Client: The target is an anti-sigma factor antagonist from Streptosporangiaceae.

Target sequence: MSRELSIDVDHHERPGCTVVTVGGDIDRNSSPLLRDTIQELVSVHRTRLVVDVGGITFCDSTGLRALLSGARTTSEAGGWLRLAGVRGHLERLLRMTDLYDRFPMDADVTDSLDHPSEADLRPPERPE

Starting nanobody: EVQLLESGGGLVQPGGSLRLSCAASGFTFGPYLSSWVRQAPGKGPEWVSAIDDDGGFTDYADSVKGRFTISRDNSKNTLYLQMNSLRAEDTAVYYCAKVVVDGRGLSLYRGQGTLVTVSS

Here is the predicted structure of the unmutated complex.
């Protein structure tokens, strides 16, 4: 049986970002939940995301699409998306597809939150 | 057996255009992501663009955004890359690729590539 996808959202003030913790399987049935979560965060101006993927046990092409779409959506809103905890199945998938370098990566969320990043120096863009 | 065959490469002057095609055969089912990857002489592979299996999502590397357009024709099982405003740094062998998940296995299919040379 596939593992149910779990998503937890935790907002941080220092650095100003949102951690999206994802666990389980990202497949055709569950990837919409990840996509919609990211879209909702961006719609409320949370555009700097650390996606913790250390708990992902399986990812297919719909999961890759959700991650790529999230990176595009956040970038278009003036933010960014970073992956934390890339390992195992997902790491092999990203390297096989030459997408490993498409995403900024950190070893874990602790490293993501310890980076002096442009997120701390850049105000959110506001559409006018 | 799944096969991918790229075509449309050639020699073109800077500022010119080319359209690459990737014909797929032997493909059946499952979600997949199609992409273009290029490899310039003496460099490692560089991801260029991706499109999902129904065409609703596209993405591009910053180096080609606004100049390249990925598309697909599902009725012909063919992937395209329209390349406009070509520059010398676009010179590379271009590969199409598909990632297919079958059960919990991953399969990457990749063609033999087509050469694009941008030179005066």
């Amino acid at each position: 049986m596939s593992r149910e996808l779990s998503i937890d959202v935790d907002h941080h003030e220092r650095p100003g970002c949102t951690v999206v913790t994802v666990g389980g399987d990202i497949d055709r049935n569950s990837s919409p939940l990840l996509r919609d979560t990211i879209q909702e965060l961006v719609s409320v101006h949370r555009t700097r995301l650390v996606v913790d993927v250390g708990g992902i046990t399986f990812c297919d092409s719909t999961g890759l699409r959700a991650l790529l779409s999230g990176a595009r959506t956040t970038s278009e809103a003036g933010g960014w998306l970073r992956l934390a905890g890339v390992r195992g199945h997902l790491e092999r998938l990203l390297r096989m597809t030459d997408l490993y370098d498409r995403f900024p990566m950190d070893a874990d969320v602790t490293d993501s939150l310890d980076h002096p990043s442009e997120a701390d120096l850049r105000p959110p863009e506001r559409p006018e | 057996e799944v096969q991918l065959l790229e075509s449309g490469g050639g020699l073109v002057q800077p500022g010119g255009s080319l359209r690459l095609s990737c014909a797929a055969s032997g493909f059946t089912f499952g979600p997949y992501l199609s992409s273009w990857v290029r490899q310039a002489p003496g460099k490692g592979p560089e991801w260029v663009s991706a499109i999902d299996d129904d065409g609703g999502f596209t993405d591009y590397a910053d180096s080609v955004k606004g100049r390249f357009t990925i598309s697909r024709d599902n009725s012909k099982n063919t992937l395209y890359l329209q390349m406009n405003s070509l520059r010398a740094e676009d010179t590379a062998v271009y590969y199409c690729a598909k990632v297919v998940v079958d059960g919990r296995g991953l399969s990457l299919y990749r063609g033999q590539g087509t050469l694009v040379t941008v030179s005066s």

Consultant: Every structure and binding outcome here is a computed prediction, not a measurement.

Client: Numbering sequentially along each chain, what does R104Y do in the binder's CDR3?

Consultant: It underperforms the starting design in silico. Arg104 forms a salt bridge with the target's Asp25 and lies against its Phe58, both in loops. Tyrosine cannot supply that positive charge, which may be why the variant has no reliably predicted pose. The start remains the parent, the design that edits build on.

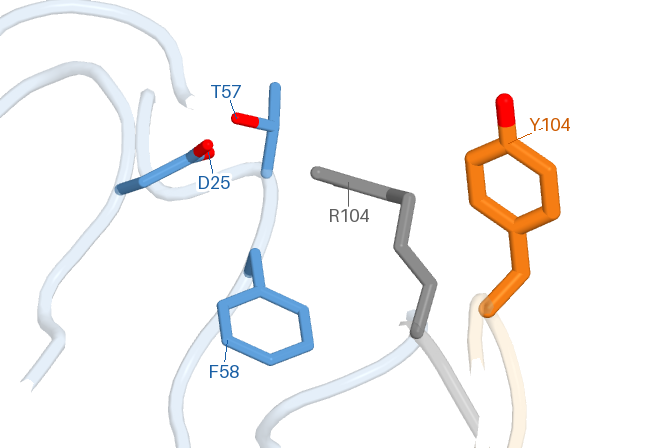
R104Y, with the old side chain in gray, the new one in orange, and target residues Asp25, Thr57 and Phe58 in blue. Dashes in these pictures mark polar contacts in a single prediction; only those that persist from model to model count as bonds in the text.

Client: What about D52F, in CDR2?

Consultant: This variant outperforms the parent in silico and replaces it. Asp52 made a salt bridge with Arg65 on a target helix. Phe52 rests against that arginine and reaches the target's Leu68, while the binder's Asp54 takes over the salt bridge. The ring probably adds nonpolar contact without sacrificing the charge pairing.

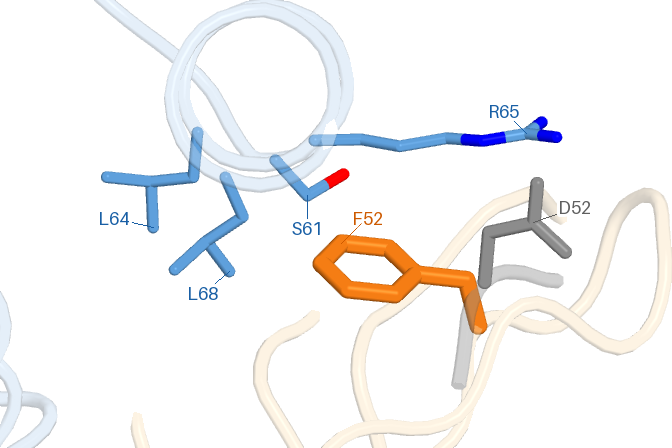
D52F beside target residues Ser61, Leu64, Arg65 and Leu68.

Client: And F52E at the same position?

Consultant: It underperforms by a wide margin in silico. The ring that met the target's Arg65 and Leu68 is gone, and no dependable pose emerges. An acid might seem a natural partner for arginine, but both aspartate and glutamate trail phenylalanine, suggesting that nonpolar surface matters more here. Phe52 stays.

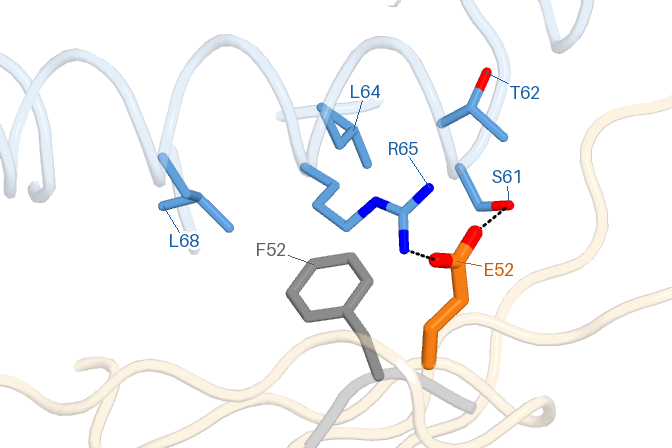
F52E with target residues Ser61, Leu64, Arg65 and Leu68.

Client: How do V99A and L108A fare together in CDR3?

Consultant: They come out about level with the parent in silico, and neither is kept. Val99 only grazed the target's Thr97, and Ala99 sits against it. Ala108 meets the target's Met96 as leucine did, and the binder's Leu106 now touches that methionine too. The larger side chains appear dispensable in this setting.

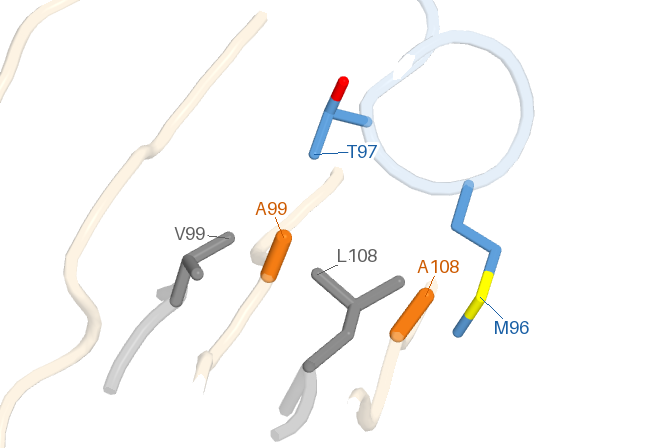
V99A and L108A near target residues Met96 and Thr97.

Client: What happens with F57Y, in CDR2?

Consultant: The variant underperforms in silico, so Phe57 stays. Phenylalanine lies along the target's helical Leu68, Ser69 and Arg72. Tyrosine keeps those neighbours, adds the target's Arg65 and hydrogen-bonds to the Leu68 backbone, while CDR3 also gains contacts. Those gains do not explain the decline.

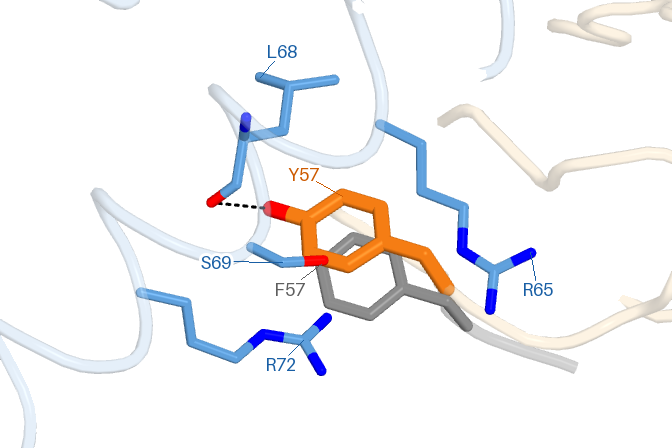
F57Y alongside target residues Arg65, Leu68, Ser69 and Arg72.

Client: Suppose P31I in CDR1 is paired with R104D in CDR3?

Consultant: In silico, the pair underperforms heavily and is dropped. Pro31 only brushed the target's Ser61, whereas Arg104 engaged its Asp25 and Phe58. Neither new residue can be placed with confidence. Aspartate could repel Asp25, although this variant cannot separate that effect from the loss of proline.

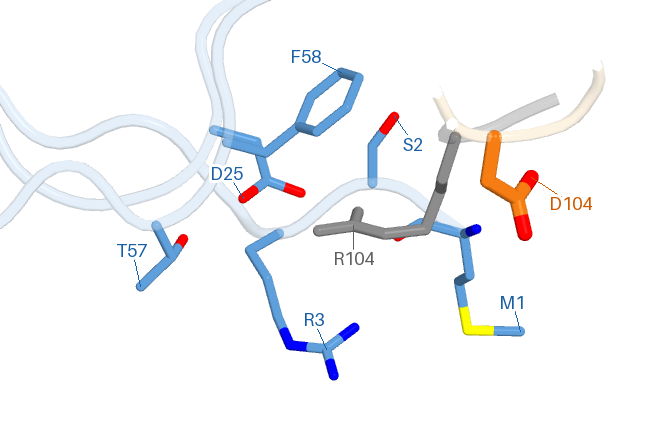
R104D, with the variant laid onto the parent's pose, near target residues Arg3, Asp25 and Phe58.

Client: How does F57H compare?

Consultant: It underperforms the parent badly in silico, with no trustworthy pose. Histidine is smaller and more polar than phenylalanine, so it may be a poor cover for the target's Leu68, Ser69 and Arg72. An aromatic ring alone seems insufficient.

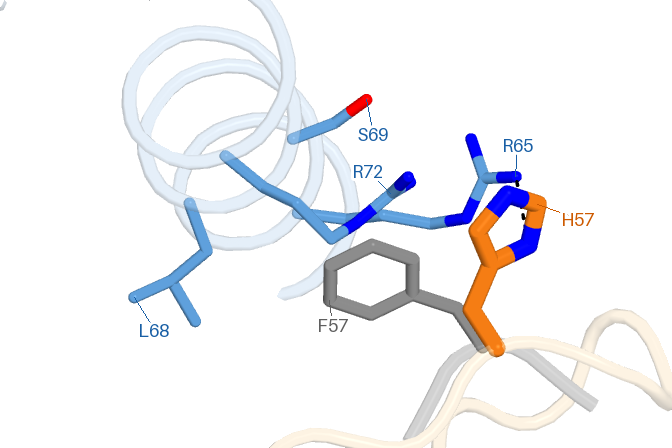
F57H next to target residues Arg65, Leu68, Ser69 and Arg72.

Client: What does R104A do on its own?

Consultant: It underperforms sharply in silico, and its placement is uncertain. Alanine removes both the charge that paired with the target's Asp25 and the long chain that lay against its Phe58. With tyrosine also falling short, arginine's combination of reach and charge looks important, and it stays.

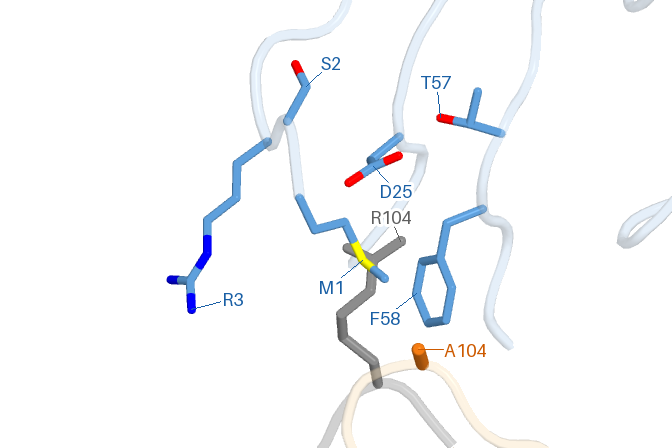
R104A with target residues including Asp25, Thr57 and Phe58.

Client: And F57P, back in CDR2?

Consultant: Proline underperforms phenylalanine in silico and yields no convincing pose. It probably cannot span the target's Leu68, Ser69 and Arg72, and it may also constrain the binder's loop. The parent still carries only D52F.

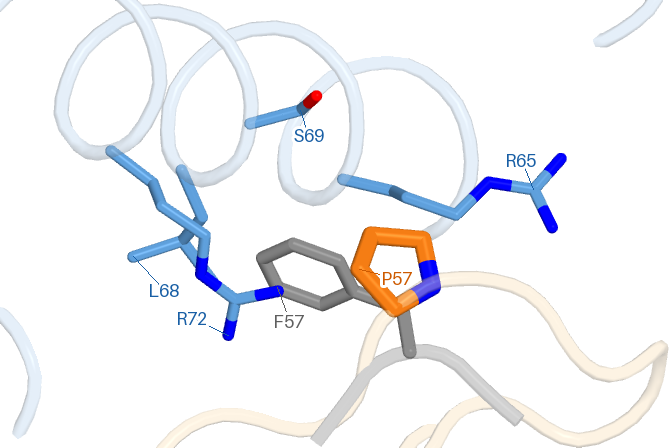
F57P facing target residues Arg65, Leu68, Ser69 and Arg72.

Client: What comes of combining D59E in CDR2 with L106I in CDR3?

Consultant: The combination outperforms the parent in silico, and both edits go forward. Asp59 paired with the target's Arg102, and the longer Glu59 also reaches its Arg72. Leu106 touched the target's Asp60 and Leu93, whereas Ile106 settles against its His89, Arg92, Leu93 and Met96, a patch with ample nonpolar surface for a branched side chain. The binder's Val99 and Val101 also gain contact with the target's Thr97 and Phe58, respectively. Either edit, or both, could be responsible.

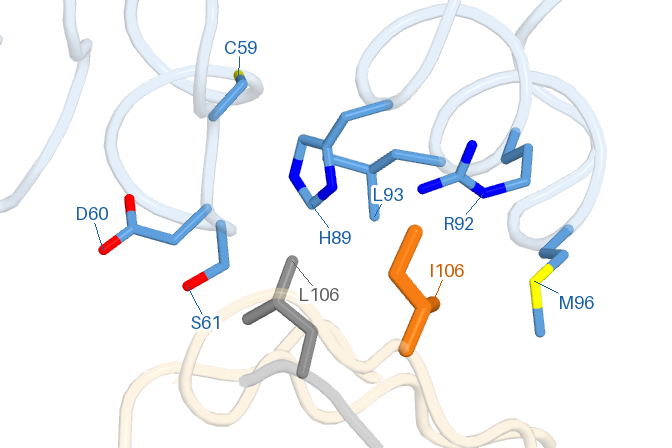
L106I among target residues Asp60, His89, Arg92, Leu93 and Met96.

Client: What if that parent receives E59W?

Consultant: It underperforms in silico, so Glu59 is retained. Tryptophan touches the target's Leu68, Leu99, Arg102 and Glu125, but gives up the salt bridges to Arg72 and Arg102. The binder's framework Trp47 also loses contact with Leu99. Added bulk apparently fails to make up for the missing charge and the disturbed neighbour.

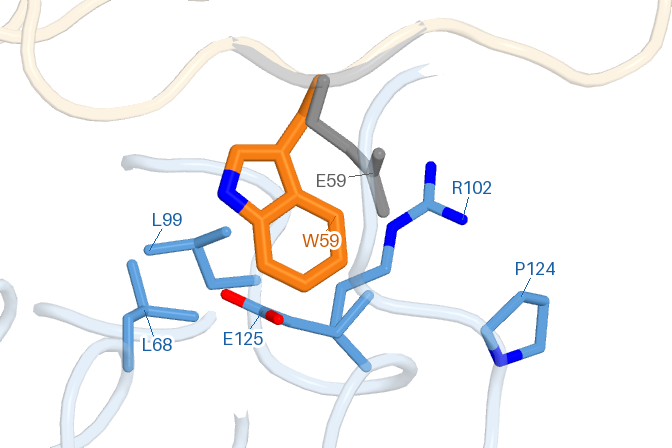
E59W, with the old binder laid onto the new pose, near target residues Leu68, Leu99, Arg102 and Glu125.

Client: How does V101F fare in CDR3?

Consultant: It outperforms in silico and becomes the parent. Val101 met the target's Phe58 and Asp60. Phe101 keeps Asp60 and trades Phe58 for the target's helical Ser61 and Leu93, plausibly filling space that valine could not. Elsewhere, the binder's Leu33 gains contact with Ser61, while Ile106 loses the target's Arg92.

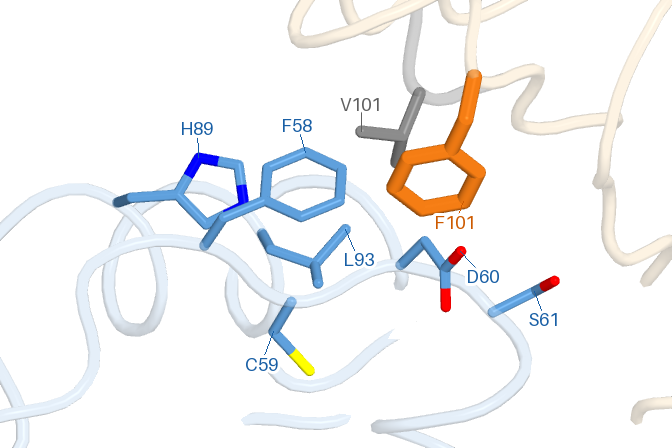
V101F amid target residues Phe58, Asp60, Ser61 and Leu93.

Client: What about T58S in CDR2 together with L108S in CDR3?

Consultant: Together they outperform the parent in silico, and both are kept. Little changes locally: the binder's Ser58 keeps threonine's backbone hydrogen bond to the target's Arg72, and Ser108 skims the target's Met96 as leucine did.

Further away, the binder's Gly56 gains a backbone hydrogen bond to the target's Arg65, and framework Arg110 gains a salt bridge to the target's Asp98. Hydrogen bonds from binder Tyr60 to target Arg102 and from binder Arg104 to target Thr57 disappear, as does Leu33's contact with target Ser61. The smaller side chains may let the binder settle differently, but neither edit can take the credit alone.

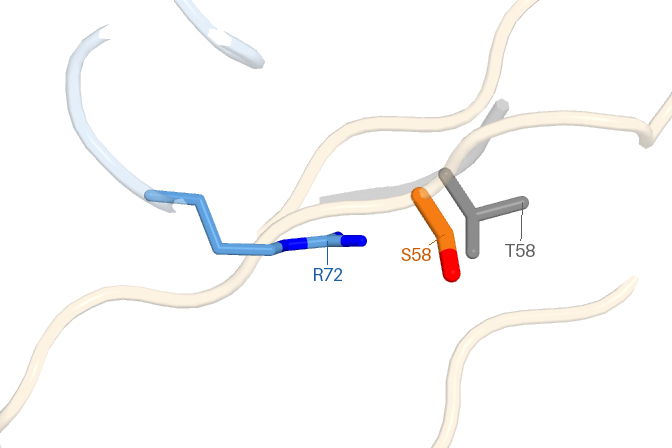
T58S beside the target's Arg72.

Client: What is the effect of F52N?

Consultant: The variant underperforms severely in silico. In this parent, Phe52 nestles against the target's Ser61, Leu64, Arg65 and Leu68, whereas asparagine hardly reaches Arg65. The Gly56 hydrogen bond goes too, and the binder's Phe57 loses the target's Arg72, although Glu59 and Arg104 gain contacts. A small polar residue seems to leave this helical surface uncovered, so Phe52 stays.

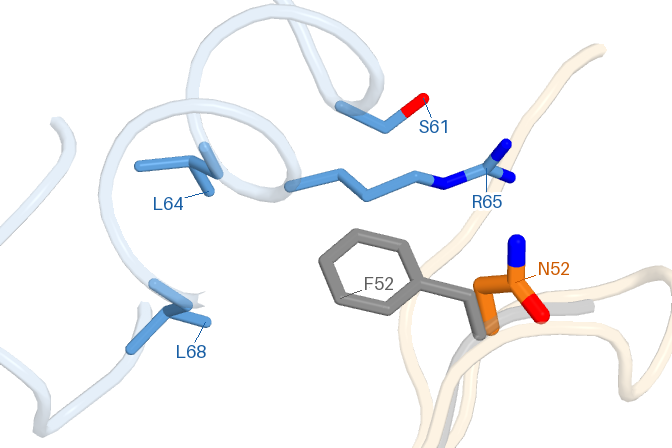
F52N opposite target residues Ser61, Leu64, Arg65 and Leu68.

Client: And E59D, which returns that position to aspartate?

Consultant: It outperforms the parent in silico and is kept. Asp59 holds the salt bridge to the target's Arg102 but loses the one to Arg72, and the binder's Gly56 loses its hydrogen bond to the target's Arg65. The contacts do not account for the improvement. The result hints that L106I drove the earlier paired gain, though the surrounding sequence has since changed.

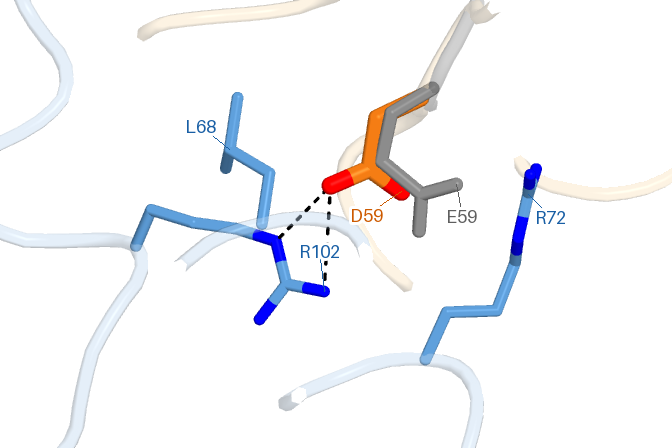
E59D with target residues Leu68, Arg72 and Arg102.

Client: Which design ranks highest overall?

Consultant: That last variant, which carries D52F, T58S, V101F, L106I and L108S. It far outperforms the start in silico, and its interface is predicted with confidence.

Final sequence: EVQLLESGGGLVQPGGSLRLSCAASGFTFGPYLSSWVRQAPGKGPEWVSAIFDDGGFSDYADSVKGRFTISRDNSKNTLYLQMNSLRAEDTAVYYCAKVVFDGRGISSYRGQGTLVTVSS

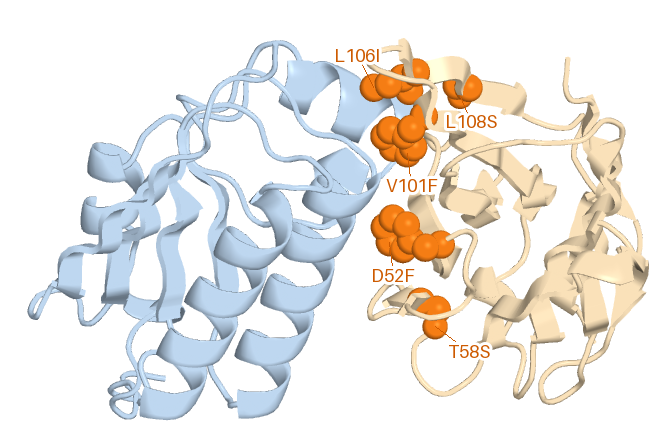
The final complex, with the target in pale blue, the binder in pale orange, and side chains that differ from the start as orange spheres.

Client: So what does this target want from a binder?

Consultant: The predictions favor nonpolar side chains against its helices, flanked by matched charges. In CDR2, that means phenylalanine at 52 and 57, covering the target's surface from Ser61 to Arg72. In CDR3, it means Phe101 against the target's Asp60, Ser61 and Leu93, and probably Ile106 against its Leu93 and Met96.

Among the charges, they favor Arg104 facing the target's Asp25, and an acid at 59, preferably aspartate in the final setting, facing its Arg102. The modelled interface also pairs binder Asp54 with target Arg65 and binder Arg110 with target Asp98, while framework Trp47 lies over the target's Asp98, Leu99 and Arg102, though no variant tests those binder positions. Serines at binder positions 58 and 108 are supported only as a pair.

The predictions argue against acidic or small polar residues at 52, tyrosine, histidine or proline at 57, tryptophan at 59, and giving up the arginine at 104. They also caution against judging an edit by added contacts alone, since Tyr57 and Glu59 each make extra ones yet rank below the residues finally kept.